The starting design is an antibody Fv set against a DUF2095 domain-containing protein from the TACK group.

Target: MSEWARRAHHYLNVTGRLRGFRNLSEGQRYEVIREGILEFMRDNPIGEDEAEEALEWFLARRKIHEARVFAKVMGLRIGRRRV

Starting Fv: VH: QVQLVESGGGVVQPGRSLRLSCAASGFTFSDYNMHWIRQSPGKGLEWVAIIQYVEGIRYYADSVKGRFTISRDNSKNTLYLQMNSLRAEDTAVYYCAKGRRSGGGSGGALDVWGQGTTVTVSS VL: DIQMTQSPSTLSTSVGDRVTITCRASQSISTRLAWYQQKPGKAPKLLIYKASSLQSGVPSRFSGSGSGTEFTLTISSLQPDDFATYYCQQYNKLTTFGQGTKLEIK

The two are predicted to dock like this:
Amino acid sequence: MSEWARRAHHYLNVTGRLRGFRNLSEGQRYEVIREGILEFMRDNPIGEDEAEEALEWFLARRKIHEARVFAKVMGLRIGRRRV
Amino acid sequence: QVQLVESGGGVVQPGRSLRLSCAASGFTFSDYNMHWIRQSPGKGLEWVAIIQYVEGIRYYADSVKGRFTISRDNSKNTLYLQMNSLRAEDTAVYYCAKGRRSGGGSGGALDVWGQGTTVTVSS
Amino acid sequence: DIQMTQSPSTLSTSVGDRVTITCRASQSISTRLAWYQQKPGKAPKLLIYKASSLQSGVPSRFSGSGSGTEFTLTISSLQPDDFATYYCQQYNKLTTFGQGTKLEIK
Repeated sequence: MSEWARRAHHYLNVTGRLRGFRNLSEGQRYEVIREGILEFMRDNPIGEDEAEEALEWFLARRKIHEARVFAKVMGLRIGRRRV
Repeated sequence: QVQLVESGGGVVQPGRSLRLSCAASGFTFSDYNMHWIRQSPGKGLEWVAIIQYVEGIRYYADSVKGRFTISRDNSKNTLYLQMNSLRAEDTAVYYCAKGRRSGGGSGGALDVWGQGTTVTVSS
Repeated sequence: DIQMTQSPSTLSTSVGDRVTITCRASQSISTRLAWYQQKPGKAPKLLIYKASSLQSGVPSRFSGSGSGTEFTLTISSLQPDDFATYYCQQYNKLTTFGQGTKLEIK
């Protein structure tokens, strides 16, 4: 379980970053989440093995857009291929 | 074959500045988090700063925050530490170190260290 | 801030002995702990990461265990090359090192 991922997701919600998310294009969705994740990371360090735990947290909760963005930003893979 | 080589250490007076460099080779420099660690007889090993794989994200020890700036130039495979407003307690051997994992495992274990460069701050 | 306390500070021992060094964290760090060996005039060398994972190229006589707040480094049969200072490092968020354990020849 990743407390970091839970807090990052909460941050995206309370800062309004997900406002109108369903009306955005895939490219816009990606960029909105990317900007929010990077903003959160500035004040919230993530440890060596936490990044994989965070990715698993996003996937387990079906936060697919967050998972894709986070994997790309962090250089991680989802399944058999790099995103 | 992975190698880190620090340079730029020296003797300086309190309040002055120094810039340390760390030349990296034998790995894809841009894929790894990079750290500065220092070691002194009185305080042992002390982590100083990290610049993450995700460029633009940096963290500092409280003891150096506001005075030191970590940076990297991926085109030159070089890590830097700009040290301003130096104090006697900054006297140490400064090591650069590579994070063990490529990509997102920010922080963590440090699998390759340079040989160190000595900074002496004295009147 | 997470404090790391190592014990003992110094250990006198002989070749062939089984050596155990302990590291205690001021709060839980899960398994986010590394062990390093340092010889005089040299940089630290990574031995163990993630509490119990052996770094490539490190002899199998080194092993690590623990989780939460208490961790151990064990050398099963001490060799002459193993006399050095050993440090633990937590990396739960940012990083803190223990004060070191010097392993000396008896």

Every structure and change in binding here is computed, not measured. Numbering is sequential along each chain; binder residues carry VH or VL, and unprefixed residues are the target's.

The Fv straddles two kinds of surface. CDR-H2 lies on a hydrophobic patch formed by Met41, Pro45, Val73 and Met74. CDR-H3 hydrogen-bonds to the target backbone and, together with VL, presents basic side chains to an acidic stretch running from Glu48 to Glu53. This design is the current lead as we begin.

## Step 1: VL Lys50His

The VL Lys50His variant is predicted to perform far worse than the current lead. The CDR-L2 lysine only grazes Asp49, yet with histidine the Fv cannot be placed reliably. Losing positive charge near the acidic stretch may matter, but so slight a contact hardly explains the drop.

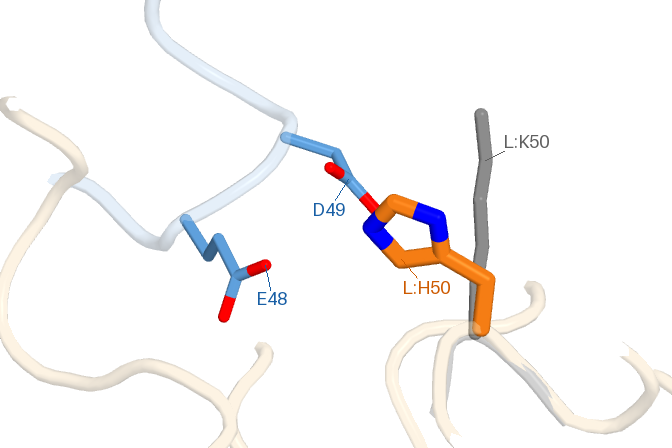
VL Lys50His, laid onto the earlier pose near Glu48 and Asp49, with the old side chain gray, the new one orange and target residues blue. In every panel, a dashed line is a polar contact in that particular model; a bond that most other predictions lack is treated as absent in the text.

## Step 2: VH Tyr53His, Gly107Leu and Ala109Lys

Should VH carry Tyr53His, Gly107Leu and Ala109Lys, its predicted affinity falls steeply. The tyrosine rests on Met74, while the two small CDR-H3 residues skim Glu48. No dependable pose emerges afterward. Lost packing or a crowded loop could be responsible, but we cannot separate them.

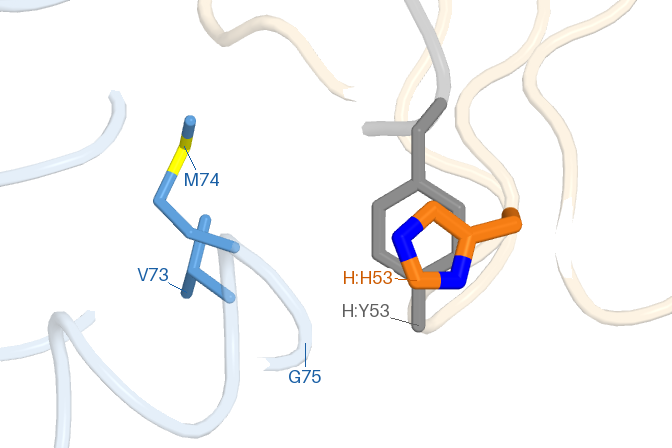
VH Tyr53His beside Val73, Met74 and Gly75.

## Step 3: VL Lys93Trp

Judged against the current lead, the modelled hold of VL Lys93Trp is much looser. This CDR-L3 lysine lies against Pro45 and forms a salt bridge with Glu50. Tryptophan leaves the pose unresolved, perhaps because its broad ring fits poorly beside Pro45.

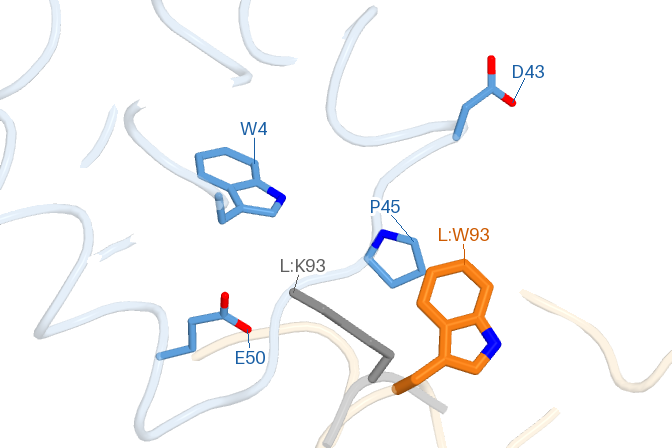
VL Lys93Trp with Trp4, Asp43, Pro45 and Glu50.

## Step 4: VL Arg32Lys

VL Arg32Lys seems to hurt predicted binding. In CDR-L1, arginine pairs with Glu53; lysine instead pairs with Glu48 and leans on Asp49. Meanwhile VH Arg100 loses its Glu48 bridge and VL Lys93 its packing against Glu50. Keeping the charge is apparently not enough, possibly because lysine lacks arginine's reach.

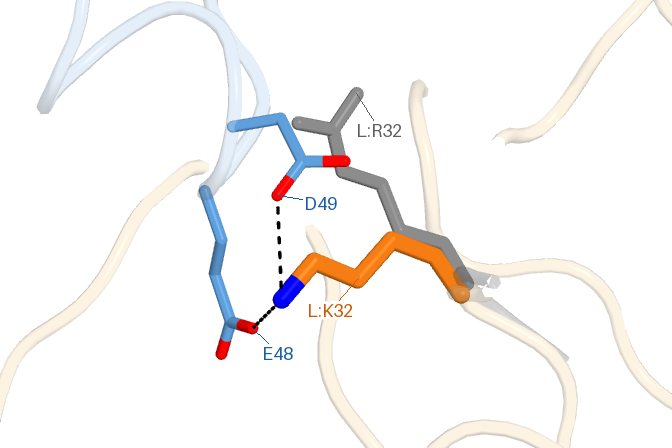
VL Arg32Lys near Glu48 and Asp49, with the old binder laid onto the new pose.

## Step 5: VH Gly99Arg

VH Gly99Arg is computed to perform better and becomes the current lead. Where glycine makes no lasting contact, arginine reaches from the base of CDR-H3 to lie against Glu48. VL Arg32 switches from Glu53 to Asp49, while VH Arg100 gives up its Glu48 bridge and VL Lys93 its Glu50 packing. Added packing and positive charge near the acidic helix plausibly outweigh those losses.

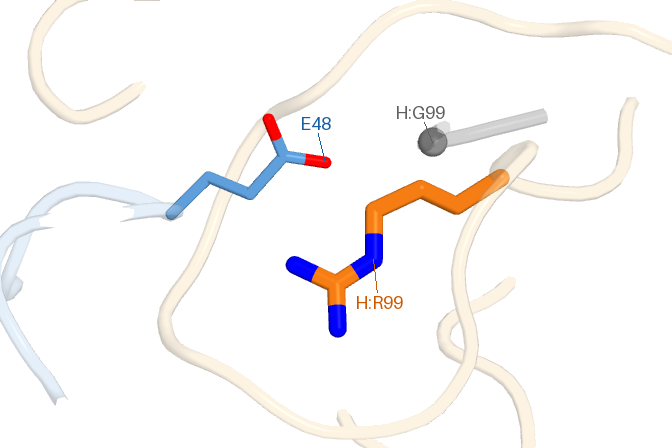
VH Gly99Arg beside Glu48.

## Step 6: VH Gly108Ser

With VH Gly108Ser, affinity is expected to fall. Either residue only brushes Glu48. Around it, VH Arg99 and VH Arg101 gain salt bridges to Glu48 and VH Gly107 gains a backbone hydrogen bond, but VL Arg32 lets go of Asp49. These contacts do not clearly explain the decline.

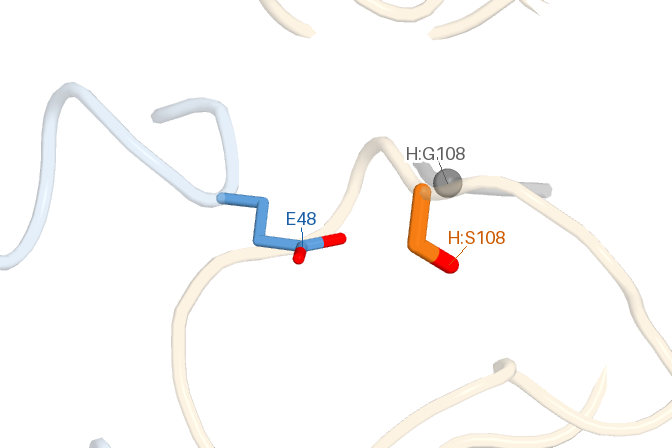
VH Gly108Ser near Glu48.

## Step 7: VH Tyr53Arg, VH Gly105Ser and VL Tyr91His

Together, VH Tyr53Arg, VH Gly105Ser and VL Tyr91His give a looser predicted hold than the current lead. The arginine hydrogen-bonds to the Lys72 and Val73 backbone but lacks tyrosine's packing on Met74 and Gly75. The histidine gains a hydrogen bond to Glu48, while the serine loses glycine's backbone bond to that residue. That loss is a plausible cost, though it is not isolated.

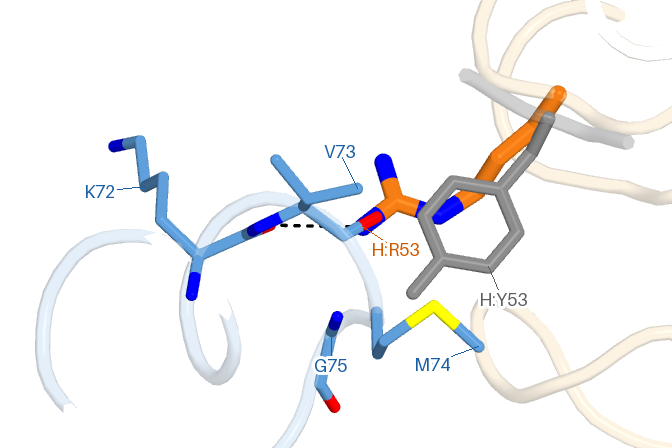
VH Tyr53Arg alongside Lys72, Val73, Met74 and Gly75.

## Step 8: VH Tyr53Arg, VH Ser106Ile and VL Lys93Pro

The combination of VH Tyr53Arg, VH Ser106Ile and VL Lys93Pro appears to help computed binding, and all three enter the current lead. The arginine again bonds to the Lys72 and Val73 backbone, this time preserving the packing on Met74 and Gly75. Isoleucine keeps serine's backbone bonds to Ile46 and Glu48 and adds a hydrophobic contact with Pro45.

The proline stays against Pro45 without lysine's Glu50 bridge, and VL Leu94 slips off Pro45. That bridge thus looks dispensable, which points toward bulk as the trouble with tryptophan in step 3.

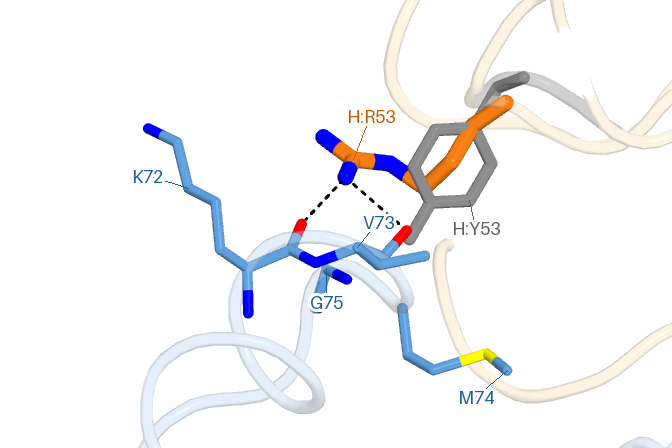
VH Tyr53Arg with the target segment from Lys72 to Gly75.

## Step 9: VH Gly108Ser

In this new background, VH Gly108Ser is predicted to perform worse than the current lead. Serine now hydrogen-bonds to Glu48, which glycine merely skims, and VH Arg99 gains a salt bridge there. However, VH Ile106 loses its backbone bond to Glu48. Both serine variants trade away an existing contact, suggesting that glycine better suits the loop's shape.

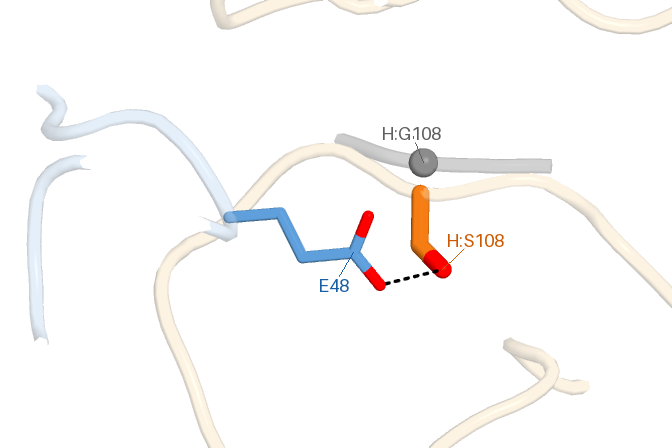
VH Gly108Ser next to Glu48.

## Step 10: VH Val54Trp

Should the binder carry VH Val54Trp, its modelled affinity holds about steady, and the current lead keeps valine. Valine touches Val73 from CDR-H2, whereas tryptophan finds no consistent partner, and VH Ile106 loses its Pro45 contact. The position seems to tolerate bulk without profiting from it.

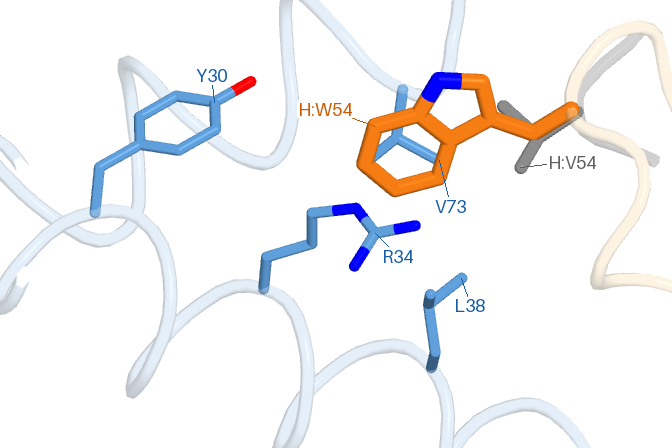
VH Val54Trp with Tyr30, Arg34, Leu38 and Val73.

## Step 11: VH Tyr59Ile, VH Gly105Tyr and VL Arg32Lys

With VH Tyr59Ile, VH Gly105Tyr and VL Arg32Lys, the computed hold is far looser. The original residues supply, respectively, a hydrogen bond to the Met41 backbone, a backbone bond to Glu48 and a salt bridge to Asp49. The variant has no trustworthy pose, and any of the three edits could contribute.

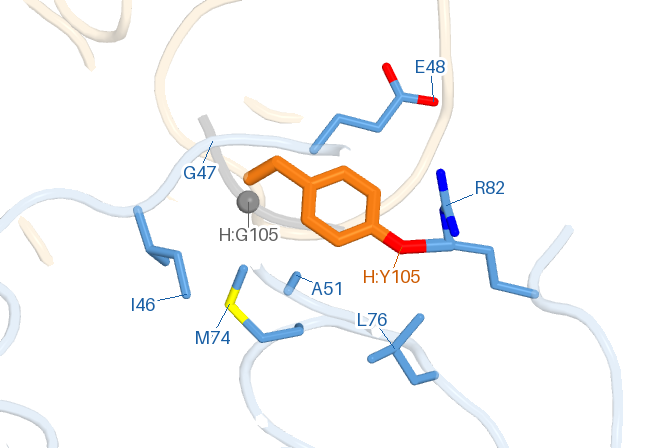
VH Gly105Tyr amid Ile46, Gly47, Glu48, Ala51 and Met74.

## Step 12: VH Arg53Lys, Gly105Thr and Gly107Lys

The VH edits Arg53Lys, Gly105Thr and Gly107Lys seem to hurt predicted binding badly. VH Lys53 retains only the Gly75 contact, threonine exchanges the Glu48 backbone bond for contacts with Glu52, and VH Lys107 engages nothing steadily. The Fv shifts, breaking the VH Arg101 bridge to Glu52 and the VH Gly104 bond to Met74. New contacts, including a bridge from VH Glu55 to Arg34, apparently cannot compensate.

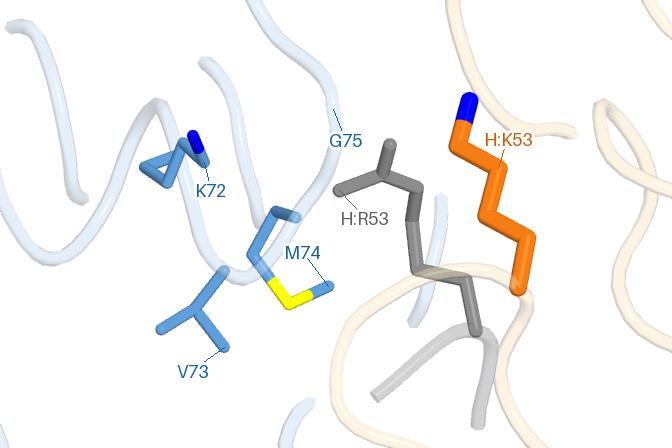
VH Arg53Lys beside Lys72, Val73, Met74 and Gly75.

## Step 13: VH Arg101His, VH Gly105Lys and VL Pro93Gln

The variant with VH Arg101His, VH Gly105Lys and VL Pro93Gln is modelled as performing far worse than the current lead. It replaces residues that bridge to Glu52, bond to the Glu48 backbone and cover Pro45, and no convincing pose results. Every variant replacing VH Gly105 has fared worse, hinting at little room there, though always alongside other edits.

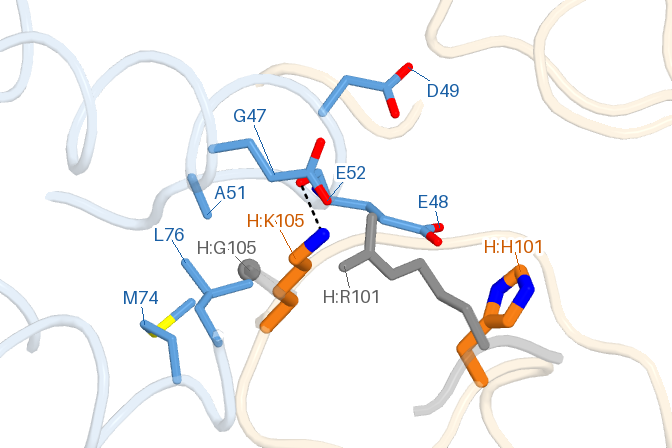
VH Gly105Lys and VH Arg101His near Glu48, Ala51, Glu52 and Met74.

## Step 14: VH Tyr59Phe

With VH Tyr59Phe, expected affinity drops sharply. This CDR-H2 tyrosine sets its ring on Pro45 and hydrogen-bonds to the Met41 backbone. Phenylalanine lacks only the hydroxyl, yet the Fv's placement becomes uncertain, so that hydrogen bond is probably an anchor.

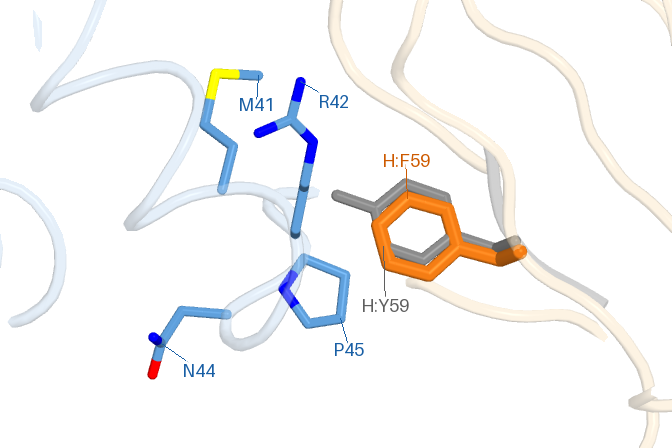
VH Tyr59Phe with Met41, Arg42, Asn44 and Pro45.

## Step 15: VH Gln52His

Judged against the current lead, VH Gln52His has a firmer predicted hold, and it is carried forward. Glutamine scarcely reaches Met41, Val73 and Met74, whereas histidine settles against Met41 and Val73. A flat, compact ring likely suits this hydrophobic patch better than a flexible amide does.

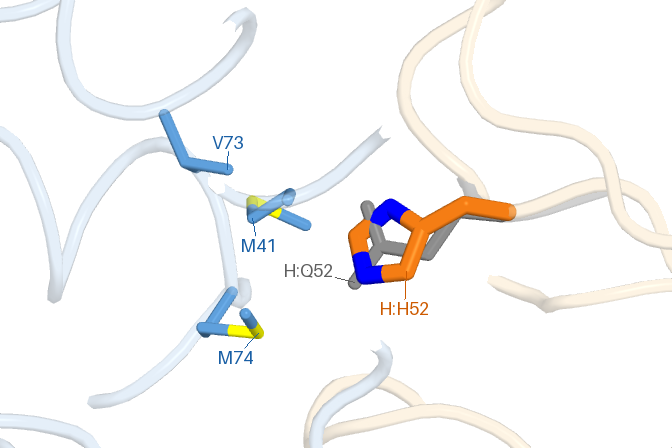
VH Gln52His among Met41, Val73 and Met74.

## Step 16: VH Ile106Ser

The reversion VH Ile106Ser appears to weaken computed binding. Serine keeps the backbone bond to Ile46 but loses the one to Glu48, along with the Pro45 packing. VL picks up contacts with Pro45, Ile46 and Glu48 without closing the gap. This isolates one edit from step 8 and supports a contribution from isoleucine itself.

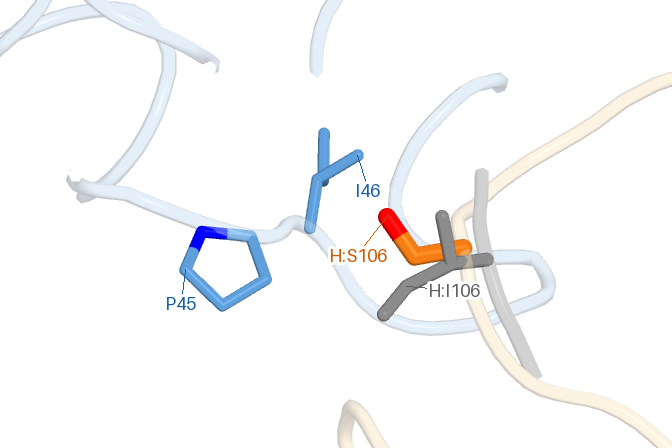
VH Ile106Ser beside Pro45 and Ile46.

## Step 17: VH Arg99Tyr, Gly103Arg and Ile106Leu

The variant carrying Arg99Tyr, Gly103Arg and Ile106Leu in VH is predicted to perform far worse. Leucine reproduces isoleucine's contacts, and the new arginine rests on Gly75. Tyrosine makes no stable contact, though VH Arg99 by now only grazes Glu48. The visible losses lie in CDR-H2, where VH His52 leaves Val73 and VH Arg53 leaves Lys72 and Met74. Changes in CDR-H3 may therefore unseat its neighbor.

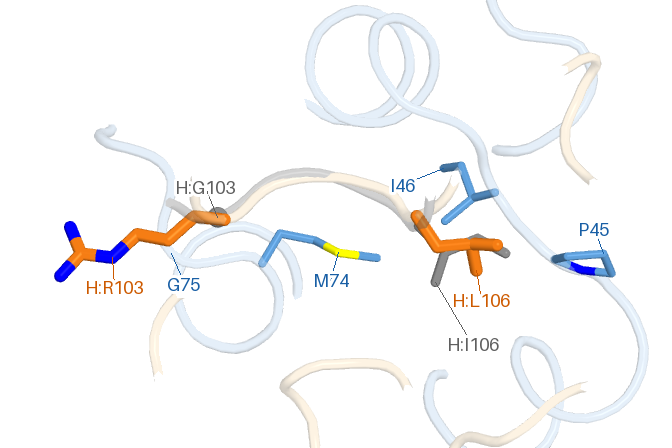
VH Ile106Leu and VH Gly103Arg with Pro45, Ile46, Met74 and Gly75.

## Step 18: VH His52Phe, VH Arg101Val and VL Arg32His

Should the binder carry VH His52Phe, VH Arg101Val and VL Arg32His, its predicted affinity falls a long way. Phenylalanine meets Met74 in place of Met41 and Val73, and replacing the arginines removes the bridges to Glu52 and Asp49. The pose moves, and VH Gly105 loses its Glu48 bond. Disturbing both surfaces at once probably accounts for the size of the loss.

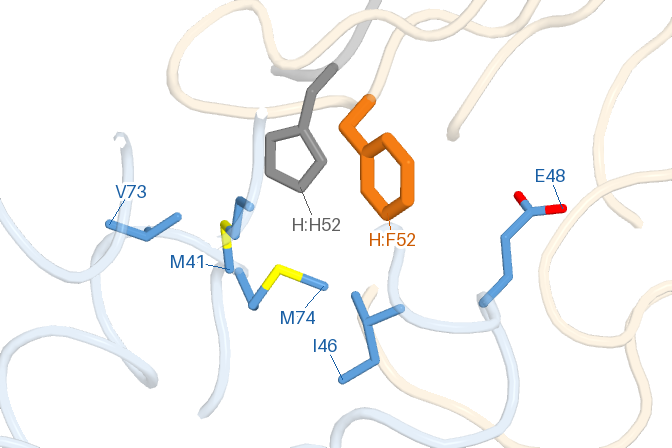
VH His52Phe with Met41, Ile46, Glu48, Val73 and Met74.

## The final design

The best design is the one from step 15, predicted to bind far better than the start, with a confidently modelled interface. It carries Gln52His, Tyr53Arg, Gly99Arg and Ser106Ile in VH, and Lys93Pro in VL.

Final Fv: VH: QVQLVESGGGVVQPGRSLRLSCAASGFTFSDYNMHWIRQSPGKGLEWVAIIHRVEGIRYYADSVKGRFTISRDNSKNTLYLQMNSLRAEDTAVYYCAKRRRSGGGIGGALDVWGQGTTVTVSS VL: DIQMTQSPSTLSTSVGDRVTITCRASQSISTRLAWYQQKPGKAPKLLIYKASSLQSGVPSRFSGSGSGTEFTLTISSLQPDDFATYYCQQYNPLTTFGQGTKLEIK

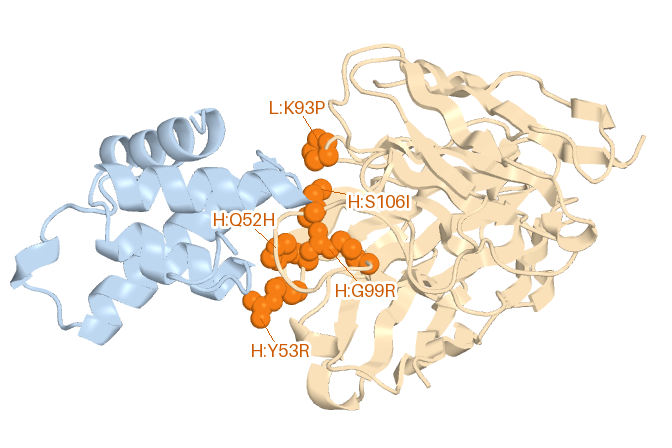
The final complex, with the target pale blue, the binder pale orange and side chains that differ from the start as orange spheres.

## What this target wants

On the hydrophobic patch, the predictions favor compact packing: histidine at VH 52 against Met41 and Val73, and isoleucine at VH 106 against Pro45, with VH Val54 and VH Ile57 covering Leu38. Arginine at VH 53 and proline at VL 93 fit too, though neither is tested alone.

They also favor hydrogen bonds to the target backbone, from the hydroxyl of VH Tyr59 and the main chain of VH 104 to 106. Facing the acidic helix, they prefer arginine at VH 99 and VL 32 and, on evidence from combined edits, at VH 101.

The changes they disfavor are removing the VH Tyr59 hydroxyl, placing tryptophan at VL 93 or histidine at VL 50, and adding side chains to the CDR-H3 glycines, shown directly only at VH 108. Extra bonds to Glu48 do not improve predicted binding in the variants where they displace established contacts.